# Minibinder variants against an SRPBCC family protein

The target is an SRPBCC family protein from Chaetothyriales.

Target sequence: MARTVIRIEEDILDHPVEQVWSLVSSFGAIQAWMRSIKWCTISGQGVGTVRTVMSMAGVQEEILEVLDNDAHCISYRIKDNPFLPMKGGFGNWKLESIGGGKTKVTWIADAEEINTDGVAAIAPIYEGFMKESIAGLKKALS

Starting binder sequence: MEYESFKRMIAGWLKVAEKSPFSPAELRELFEKFLADQESLTEEQRADFRAKFNAMLERKAAR

Structure prediction before any mutation:
């Protein structure tokens, strides 16, 4: 099944991968560095943990699907949110050590069902949210 | 956030919000939270964004 990419955000952080991963992998602690998240609570442990977040899209639930400490990959499914014009939303972070104490971050947002008008409307929302979140990550690491 | 990025984000958000099932009160609460987070905006810029938000609510009500 083809998924529709909404936004890919990439950046290089001047920090070793394990340092970056210590923040990114903490599924329930995102409010500490994602400024656009007003609050976040969690239920569960490990894969299947649900975080409930207040953001630009209102209150939404996200379910941890992949937490791979060896590959530095974390991904989550977004429970359908009546504000957003999509179904089956999904987010994925991948961190890669690139030498010199630096980390490449790749953050992909996609959805199972979203039409062209939907993508055009929410891609700028994702761009703003993702860039602000990575800026918060850099600030927290500095 | 960079001003131009925020402007694009709000433009997209208003399109989504106009078609959403959320009430005007719910939408205003979300909108004001986003606006408050942008510490670098001038009062003139804030007023402009609010005018666009109010125009969106008027379009939504007319349907």
């Amino acid at each position: 099944m083809a998924r529709t990419v909404i936004r890919i955000e990439e950046d290089i952080l001047d920090h070793p991968v394990e340092q970056v991963w210590s923040l990114v992998s903490s599924f329930g602690a995102i409010q500490a560095w994602m400024r656009s998240i007003k609050w976040c609570t969690i239920s569960g442990q490990g894969v299947g943990t649900v975080r409930t977040v207040m953001s630009m899209a209102g209150v939404q639930e996200e379910i941890l699907e992949v937490l791979d400490n060896d590959a530095h990959c974390i991904s989550y499914r977004i429970k359908d949110n009546p504000f957003l014009p999509m179904k089956g939303g999904f987010g994925n972070w991948k961190l890669e050590s690139i030498g010199g104490g630096k980390t490449k971050v790749t953050w992909i947002a996609d959805a199972e069902e979203i039409n062209t008008d939907g993508v055009a409307a929410i891609a700028p929302i994702y761009e703003g949210f993702m860039k602000e979140s990575i800026a918060g990550l850099k600030k927290a690491l500095s | 956030m960079e001003y131009e990025s925020f402007k694009r984000m709000i433009a997209g958000w208003l399109k989504v919000a106009e078609k959403s099932p959320f009430s005007p009160a719910e939408l205003r609460e979300l909108f004001e939270k986003f606006l408050a987070d942008q510490e670098s905006l001038t009062e003139e810029q804030r007023a402009d964004f609010r005018a666009k938000f109010n125009a969106m609510l008027e379009r939504k009500a007319a349907r």

All structures and effects on binding described here are computed, and none has been tested by experiment.

## Ser5Thr

Problem: What happens when Ser5, in the binder's first helix, becomes threonine?

Solution: Computed binding goes down sharply. Ser5 has no consistent contact with the target, yet with one extra methyl group the binder cannot be placed reliably. The contacts do not explain the loss, and the starting design stays.

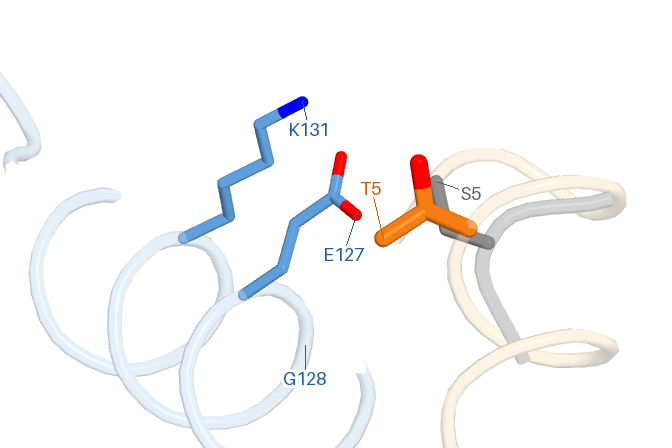
Ser5Thr, with the old side chain in gray, the new one in orange, and target Glu127, Gly128 and Lys131 in blue. Each close-up shows one of several predicted models, with close polar atoms joined by dashes; the description keeps to bonds found in a majority of the models.

## Phe34Met

Problem: How does the starting design respond to Phe34Met in its second helix?

Solution: Predicted binding is much weaker. Phe34 rests against target Ser55 and Met56, whereas the methionine variant has no dependable binding arrangement. In this sequence, the rigid ring may help seat the helix. The edit is dropped.

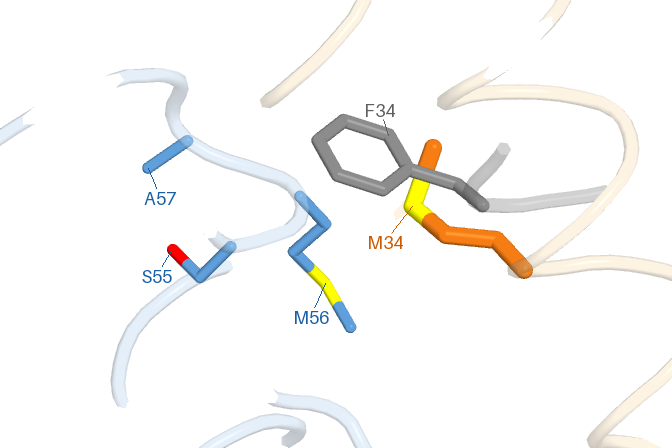
Phe34Met beside target Ser55, Met56 and Ala57.

## Lys33Gly

Problem: Lys33Gly removes a side chain from the binder's second helix. What follows?

Solution: The result is a predicted gain. Lys33 lies against target Lys38 and Met54, while Gly33 makes a backbone hydrogen bond to that same Lys38. Removing the side chain probably relieves repulsion between the two lysines and opens access to the backbone. This variant becomes the best design so far.

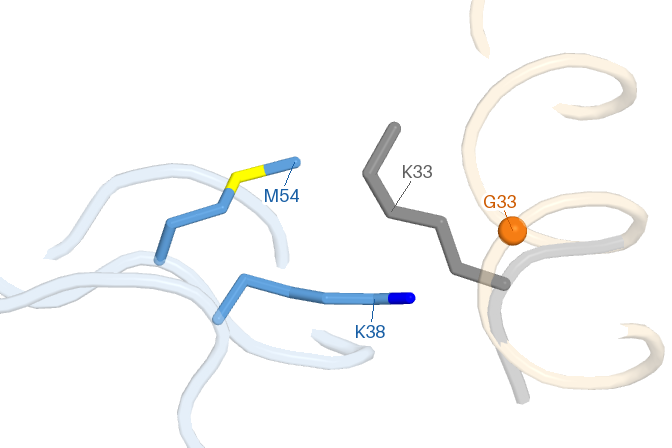
Lys33Gly with target Lys38 and Met54.

## Phe22Leu

Problem: With Gly33 in place, what does Phe22Leu do in the loop after the binder's first helix?

Solution: The modelled interaction gets weaker. Phe22 sits against target Phe83, which leucine only grazes. The smaller side chain likely cannot reproduce the broad contact between two aromatic rings, so Phe22 stays.

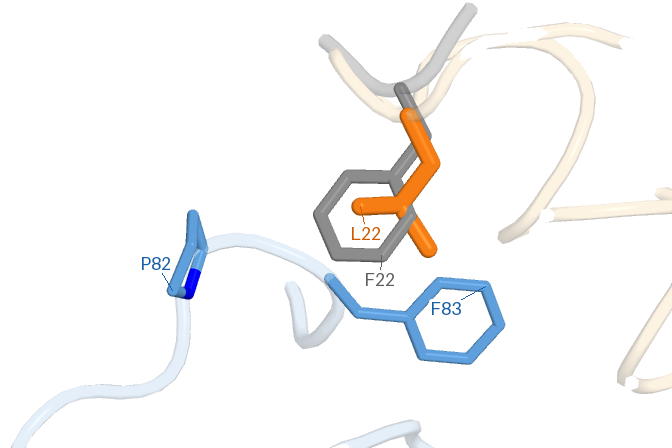
Phe22Leu near target Pro82 and Phe83.

## Leu27Lys

Problem: What is the effect of lysine in place of Leu27, in the binder's second helix?

Solution: Computed binding goes down. Leu27 touches target Phe83, but lysine finds no lasting partner, and its charge presumably suits this nonpolar spot poorly. New contacts from binder Val16 to target Leu84 and binder Leu30 to target Phe83 do not compensate. Leucine is retained.

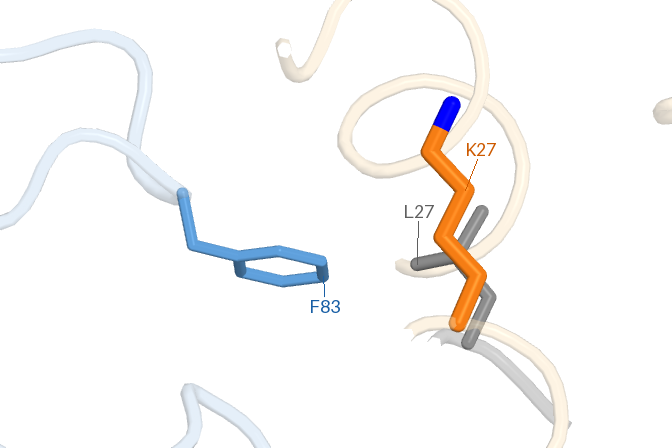
Leu27Lys with target Phe83.

## Phe34Met with Gly33

Problem: How does Phe34Met fare when the binder already carries Lys33Gly?

Solution: This time predicted binding is stronger. Here Phe34 contacts target Ser36, Lys38, Ser55 and Met56, while Met34 keeps only Met56, so a longer list of contacts need not mean a better fit. Only Lys33Gly separates this variant from the earlier Phe34Met, suggesting that the neighbouring glycine lets flexible methionine settle against the target. Both edits are carried forward.

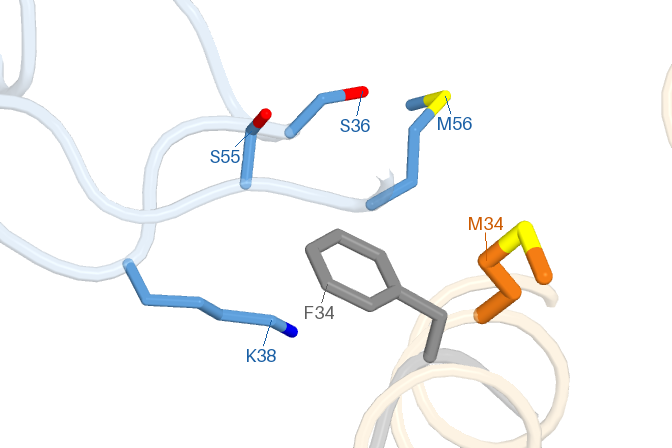
Phe34Met among target Ser36, Lys38, Ser55 and Met56.

## Ser5Thr with Gly33 and Met34

Problem: What does Ser5Thr do to the Lys33Gly/Phe34Met binder?

Solution: Computed binding goes up. Ser5 now brushes target Glu127, and threonine makes fuller contact, plausibly through its added methyl group. Given the large predicted loss in the starting design, the benefit appears to depend on one or both earlier edits. Ser5Thr/Lys33Gly/Phe34Met is the best design so far.

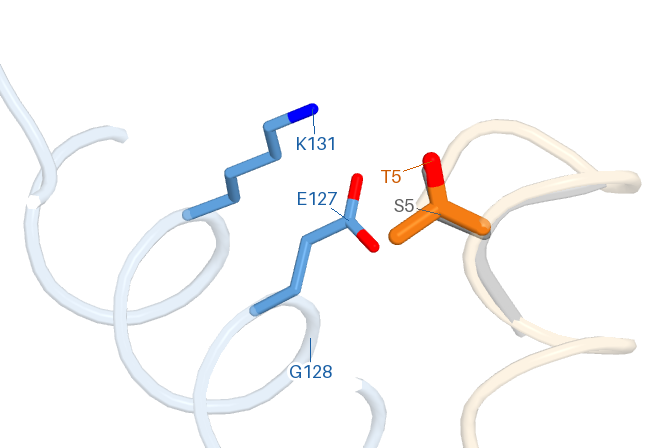
Ser5Thr alongside target Glu127, Gly128 and Lys131.

## Pro21Leu

Problem: Pro21 lies in the loop after the binder's first helix. What if it becomes leucine?

Solution: A large predicted loss follows. Proline meets target Pro82, whereas leucine holds no stable contact. Binder Met1 also loses its backbone hydrogen bond to target Glu132, and binder Met9 and Ala17 leave target Ile125 and Phe83, respectively. Proline's restricted backbone may shape the loop and so position the whole helix. Pro21 stays.

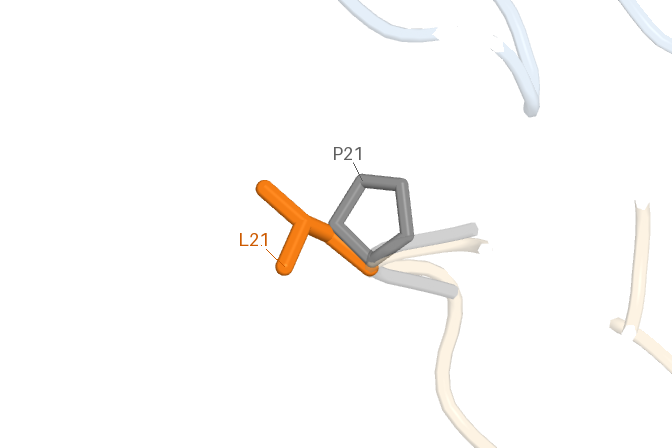
Pro21Leu, with the old binder laid onto the new pose and no target residue close enough to draw.

## Gly12Phe

Problem: What comes of adding an aromatic ring to the binder's first helix with Gly12Phe?

Solution: The edit is predicted to be severely damaging. Gly12 lightly touches target Ala121 and Ile125, and with phenylalanine no convincing complex emerges. There is probably too little room for a ring between the binder and target helices. Glycine remains.

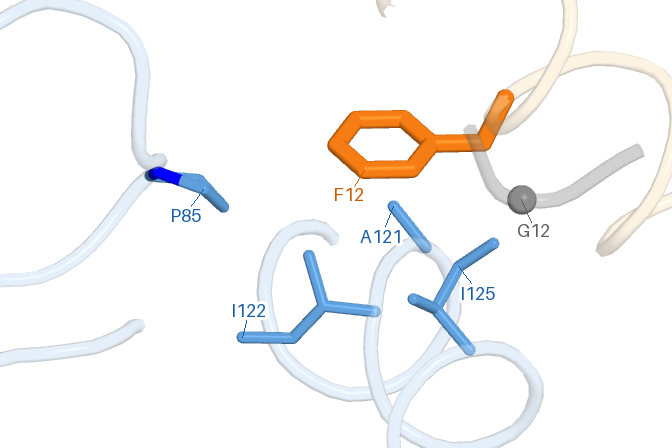
Gly12Phe with target Pro85, Ala121, Ile122 and Ile125.

## Met34Arg

Problem: How does arginine compare with Met34 in the binder's second helix?

Solution: The modelled interaction gets far weaker. Methionine lies against target Met56. With arginine the binder sits differently, and the new side chain forms a salt bridge with target Glu132 and a hydrogen bond to target Ser36, close to the like charge of target Arg35. These polar bonds seem a poor exchange for the original nonpolar fit. Met34 is kept.

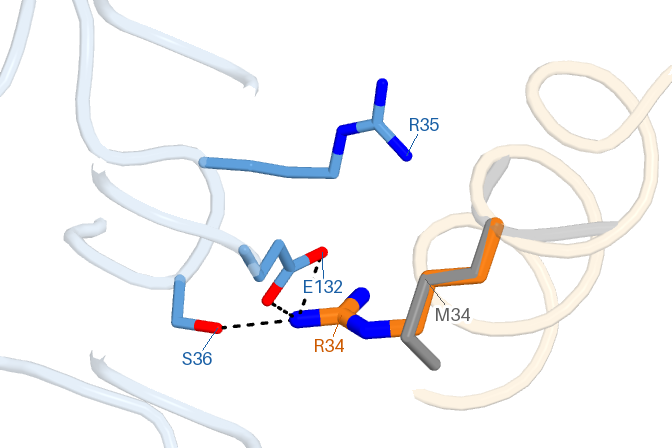
Met34Arg with target Arg35, Ser36 and Glu132, the old binder overlaid on the new pose.

## Arg8Met

Problem: Arg8Met takes a charge off the binder's first helix. How does the variant fare?

Solution: Computed binding falls steeply. Arg8 forms a salt bridge with target Glu127, despite the nearby positive charge of target Lys131. With methionine the binder's placement becomes uncertain, which suggests that the bridge outweighs any repulsion. The edit is set aside.

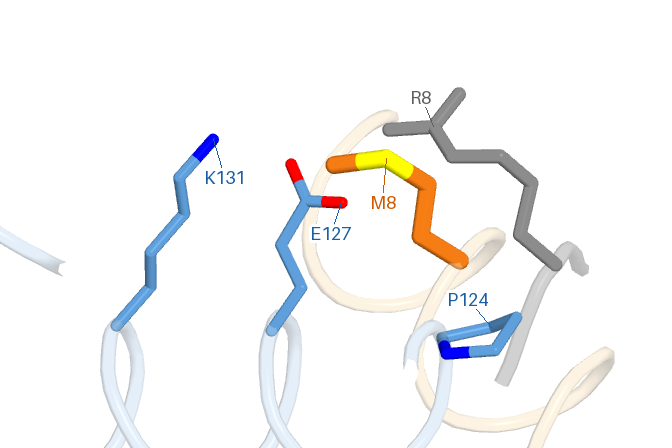
Arg8Met near target Pro124, Glu127 and Lys131.

## Met9Trp

Problem: What happens when Met9, in the binder's first helix, grows into tryptophan?

Solution: Predicted binding is much weaker. Methionine fits against target Pro124, Ile125 and Gly128, while tryptophan meets target Gly128 and Glu132 in a shifted complex. Binder Val16 and Ser20 gain contacts around target Met56, but binder Met1 loses its hold on target Gly128 and Glu132. The bulky ring probably pushes the helix out of position, and Met9 stays.

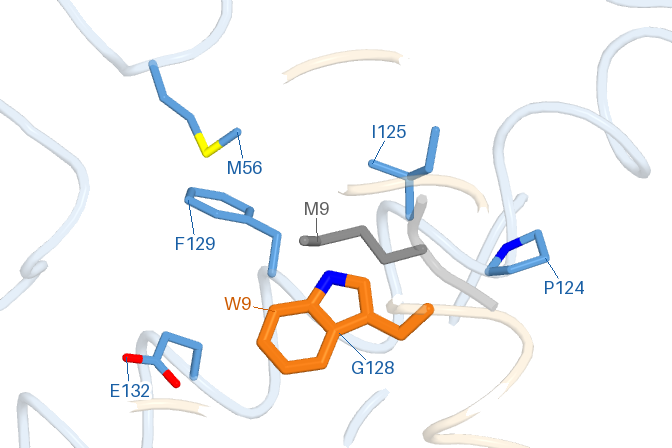
Met9Trp among target Met56, Pro124, Ile125, Gly128, Phe129 and Glu132.

## Gly12Ala

Problem: What does alanine do at position 12 of the binder's first helix?

Solution: It is predicted to be tolerated, with no clear change. Where glycine skims target Ala121 and Ile125, alanine rests on target Pro124 and Ile125. Other contacts trade off: binder Met9 gains target Met56, for example, while binder Leu27 loses target Phe83. The space apparently admits a methyl group, though not a ring. The best design so far keeps Gly12.

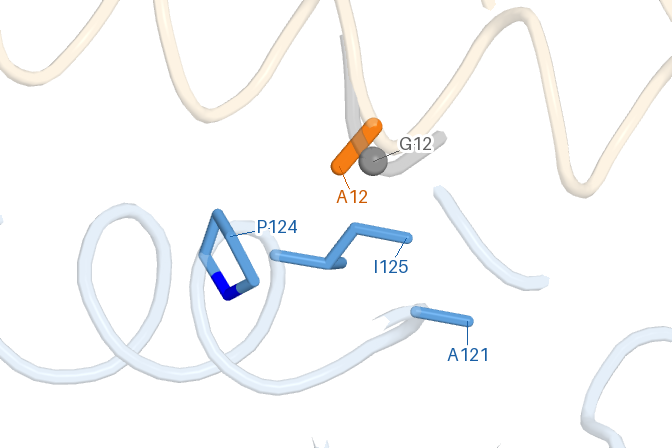
Gly12Ala beside target Ala121, Pro124 and Ile125.

## Ala51Lys

Problem: Ala51Lys adds a charge to the binder's third helix. What is the result?

Solution: Computed binding is essentially unchanged. Neither residue makes a sustained contact with the target, so the charge likely has little bearing on the interface. The edit is not carried forward.

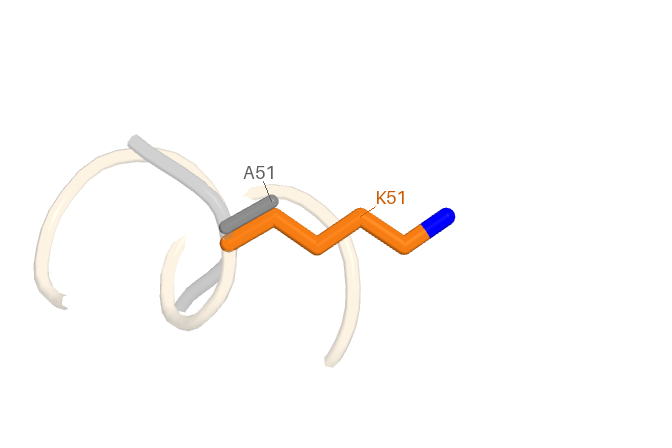
Ala51Lys, with no target residue near enough to show.

## Arg8His

Problem: How does histidine compare with Arg8 in the binder's first helix?

Solution: It brings a large predicted loss. Arginine pairs with target Glu127, while the histidine variant cannot be positioned with confidence. Histidine is shorter and mostly uncharged at neutral pH, so, like methionine, it probably cannot replace the salt bridge. Arg8 remains.

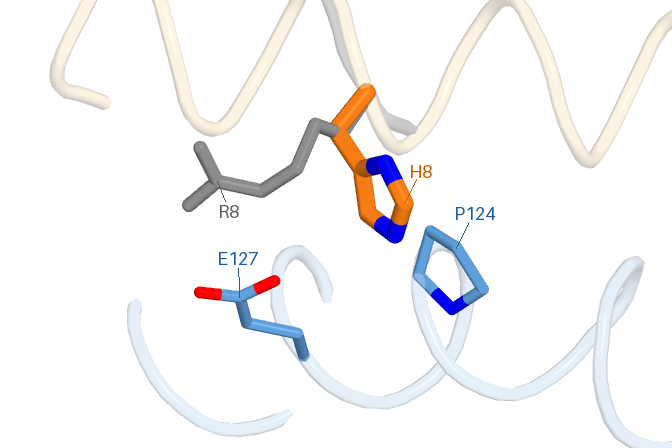
Arg8His with target Pro124 and Glu127, the variant laid onto the earlier design's pose.

## Ala17Val

Problem: What follows from Ala17Val, late in the binder's first helix?

Solution: The modelled interaction gets much weaker. Alanine touches target Phe83, but valine keeps no regular contact. Binder Trp13, Val16 and Leu27 also lose their packing with target Met56, Pro85 and Phe83, respectively, although binder Met9 gains target Met56. Branched valine may crowd a snug cluster, and it is less suited to helices. Alanine is retained.

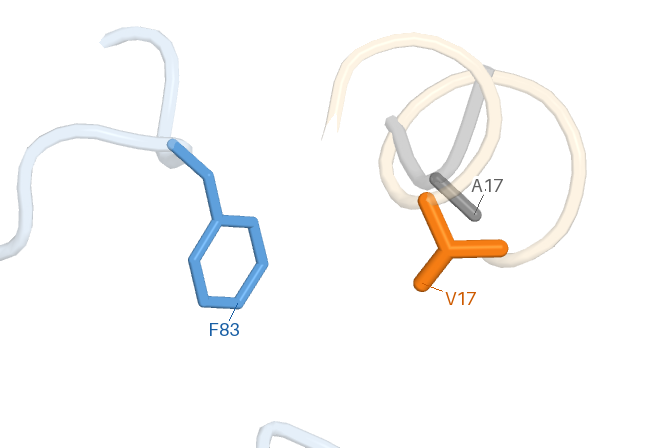
Ala17Val with target Phe83.

## Lys15Arg

Problem: Lys15Arg swaps one positive residue for another in the binder's first helix. What is the effect?

Solution: Predicted binding stays about the same. Lysine just reaches target Ala121, while arginine lies against both it and target Ala120. These small nonpolar side chains offer no charge partner, which may be why the added contact counts for little. Lys15 stays.

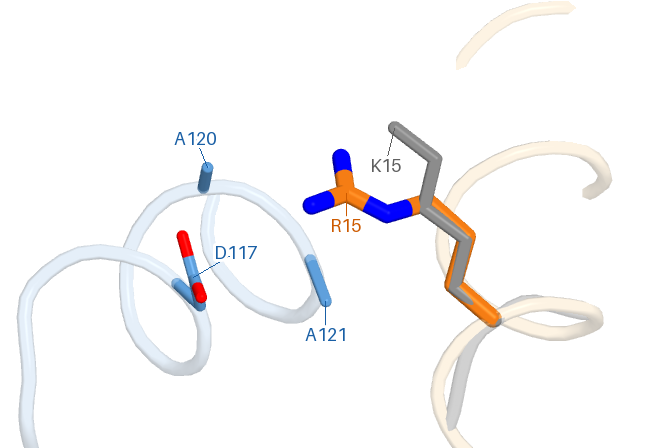
Lys15Arg near target Asp117, Ala120 and Ala121.

## Ser5Thr/Lys33Gly/Phe34Met and what the target wants

The best design overall is Ser5Thr/Lys33Gly/Phe34Met. Its predicted binding is far stronger than that of the start, and its interface is modelled with confidence.

Final binder sequence: MEYETFKRMIAGWLKVAEKSPFSPAELRELFEGMLADQESLTEEQRADFRAKFNAMLERKAAR

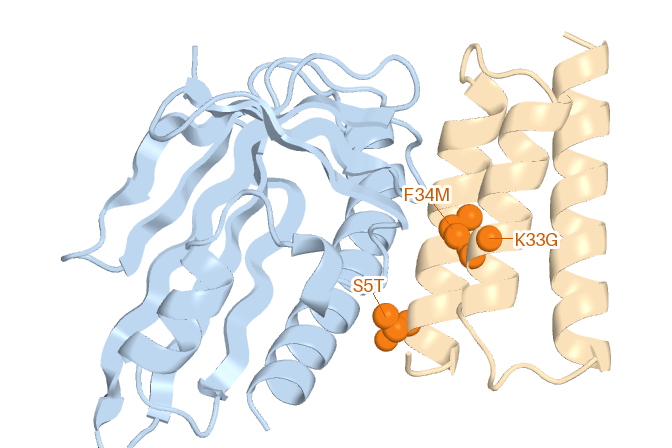
The final complex, with the target in pale blue, the binder in pale orange and the side chains changed by Ser5Thr/Lys33Gly/Phe34Met as orange spheres.

The predictions favor a closely fitted, largely nonpolar face around target Phe83, Met56 and Ile125. Binder Trp13 touches all three and hydrogen bonds to the backbone of target Met56, though no variant tests it directly. Binder Val16, Ala17, Ser20, Phe22 and Leu27 also surround target Phe83. Among the residues compared, the preferred ones are small alanine at 17, proline at 21, an aromatic ring at 22 and nonpolar leucine at 27.

Along the target helix, the favored binder has Arg8 for the salt bridge to target Glu127, flexible Met9, and glycine or alanine at 12. Its second helix does best with Gly33 near target Lys38 and, given that glycine, Met34 against target Met56. Binder Thr5 is predicted to be advantageous once both are present. Binder Asp37 and Glu39 form salt bridges with target Lys38 and Arg35, respectively, although their contributions are not isolated.

The predictions argue against large rings at binder positions 9 and 12, valine at 17, leucine at 21 or 22, positive charge at 27, 33 or 34, and giving up Arg8. They also favor judging each edit in its current sequence, since the same substitution can be a predicted loss in one design and a predicted gain in another.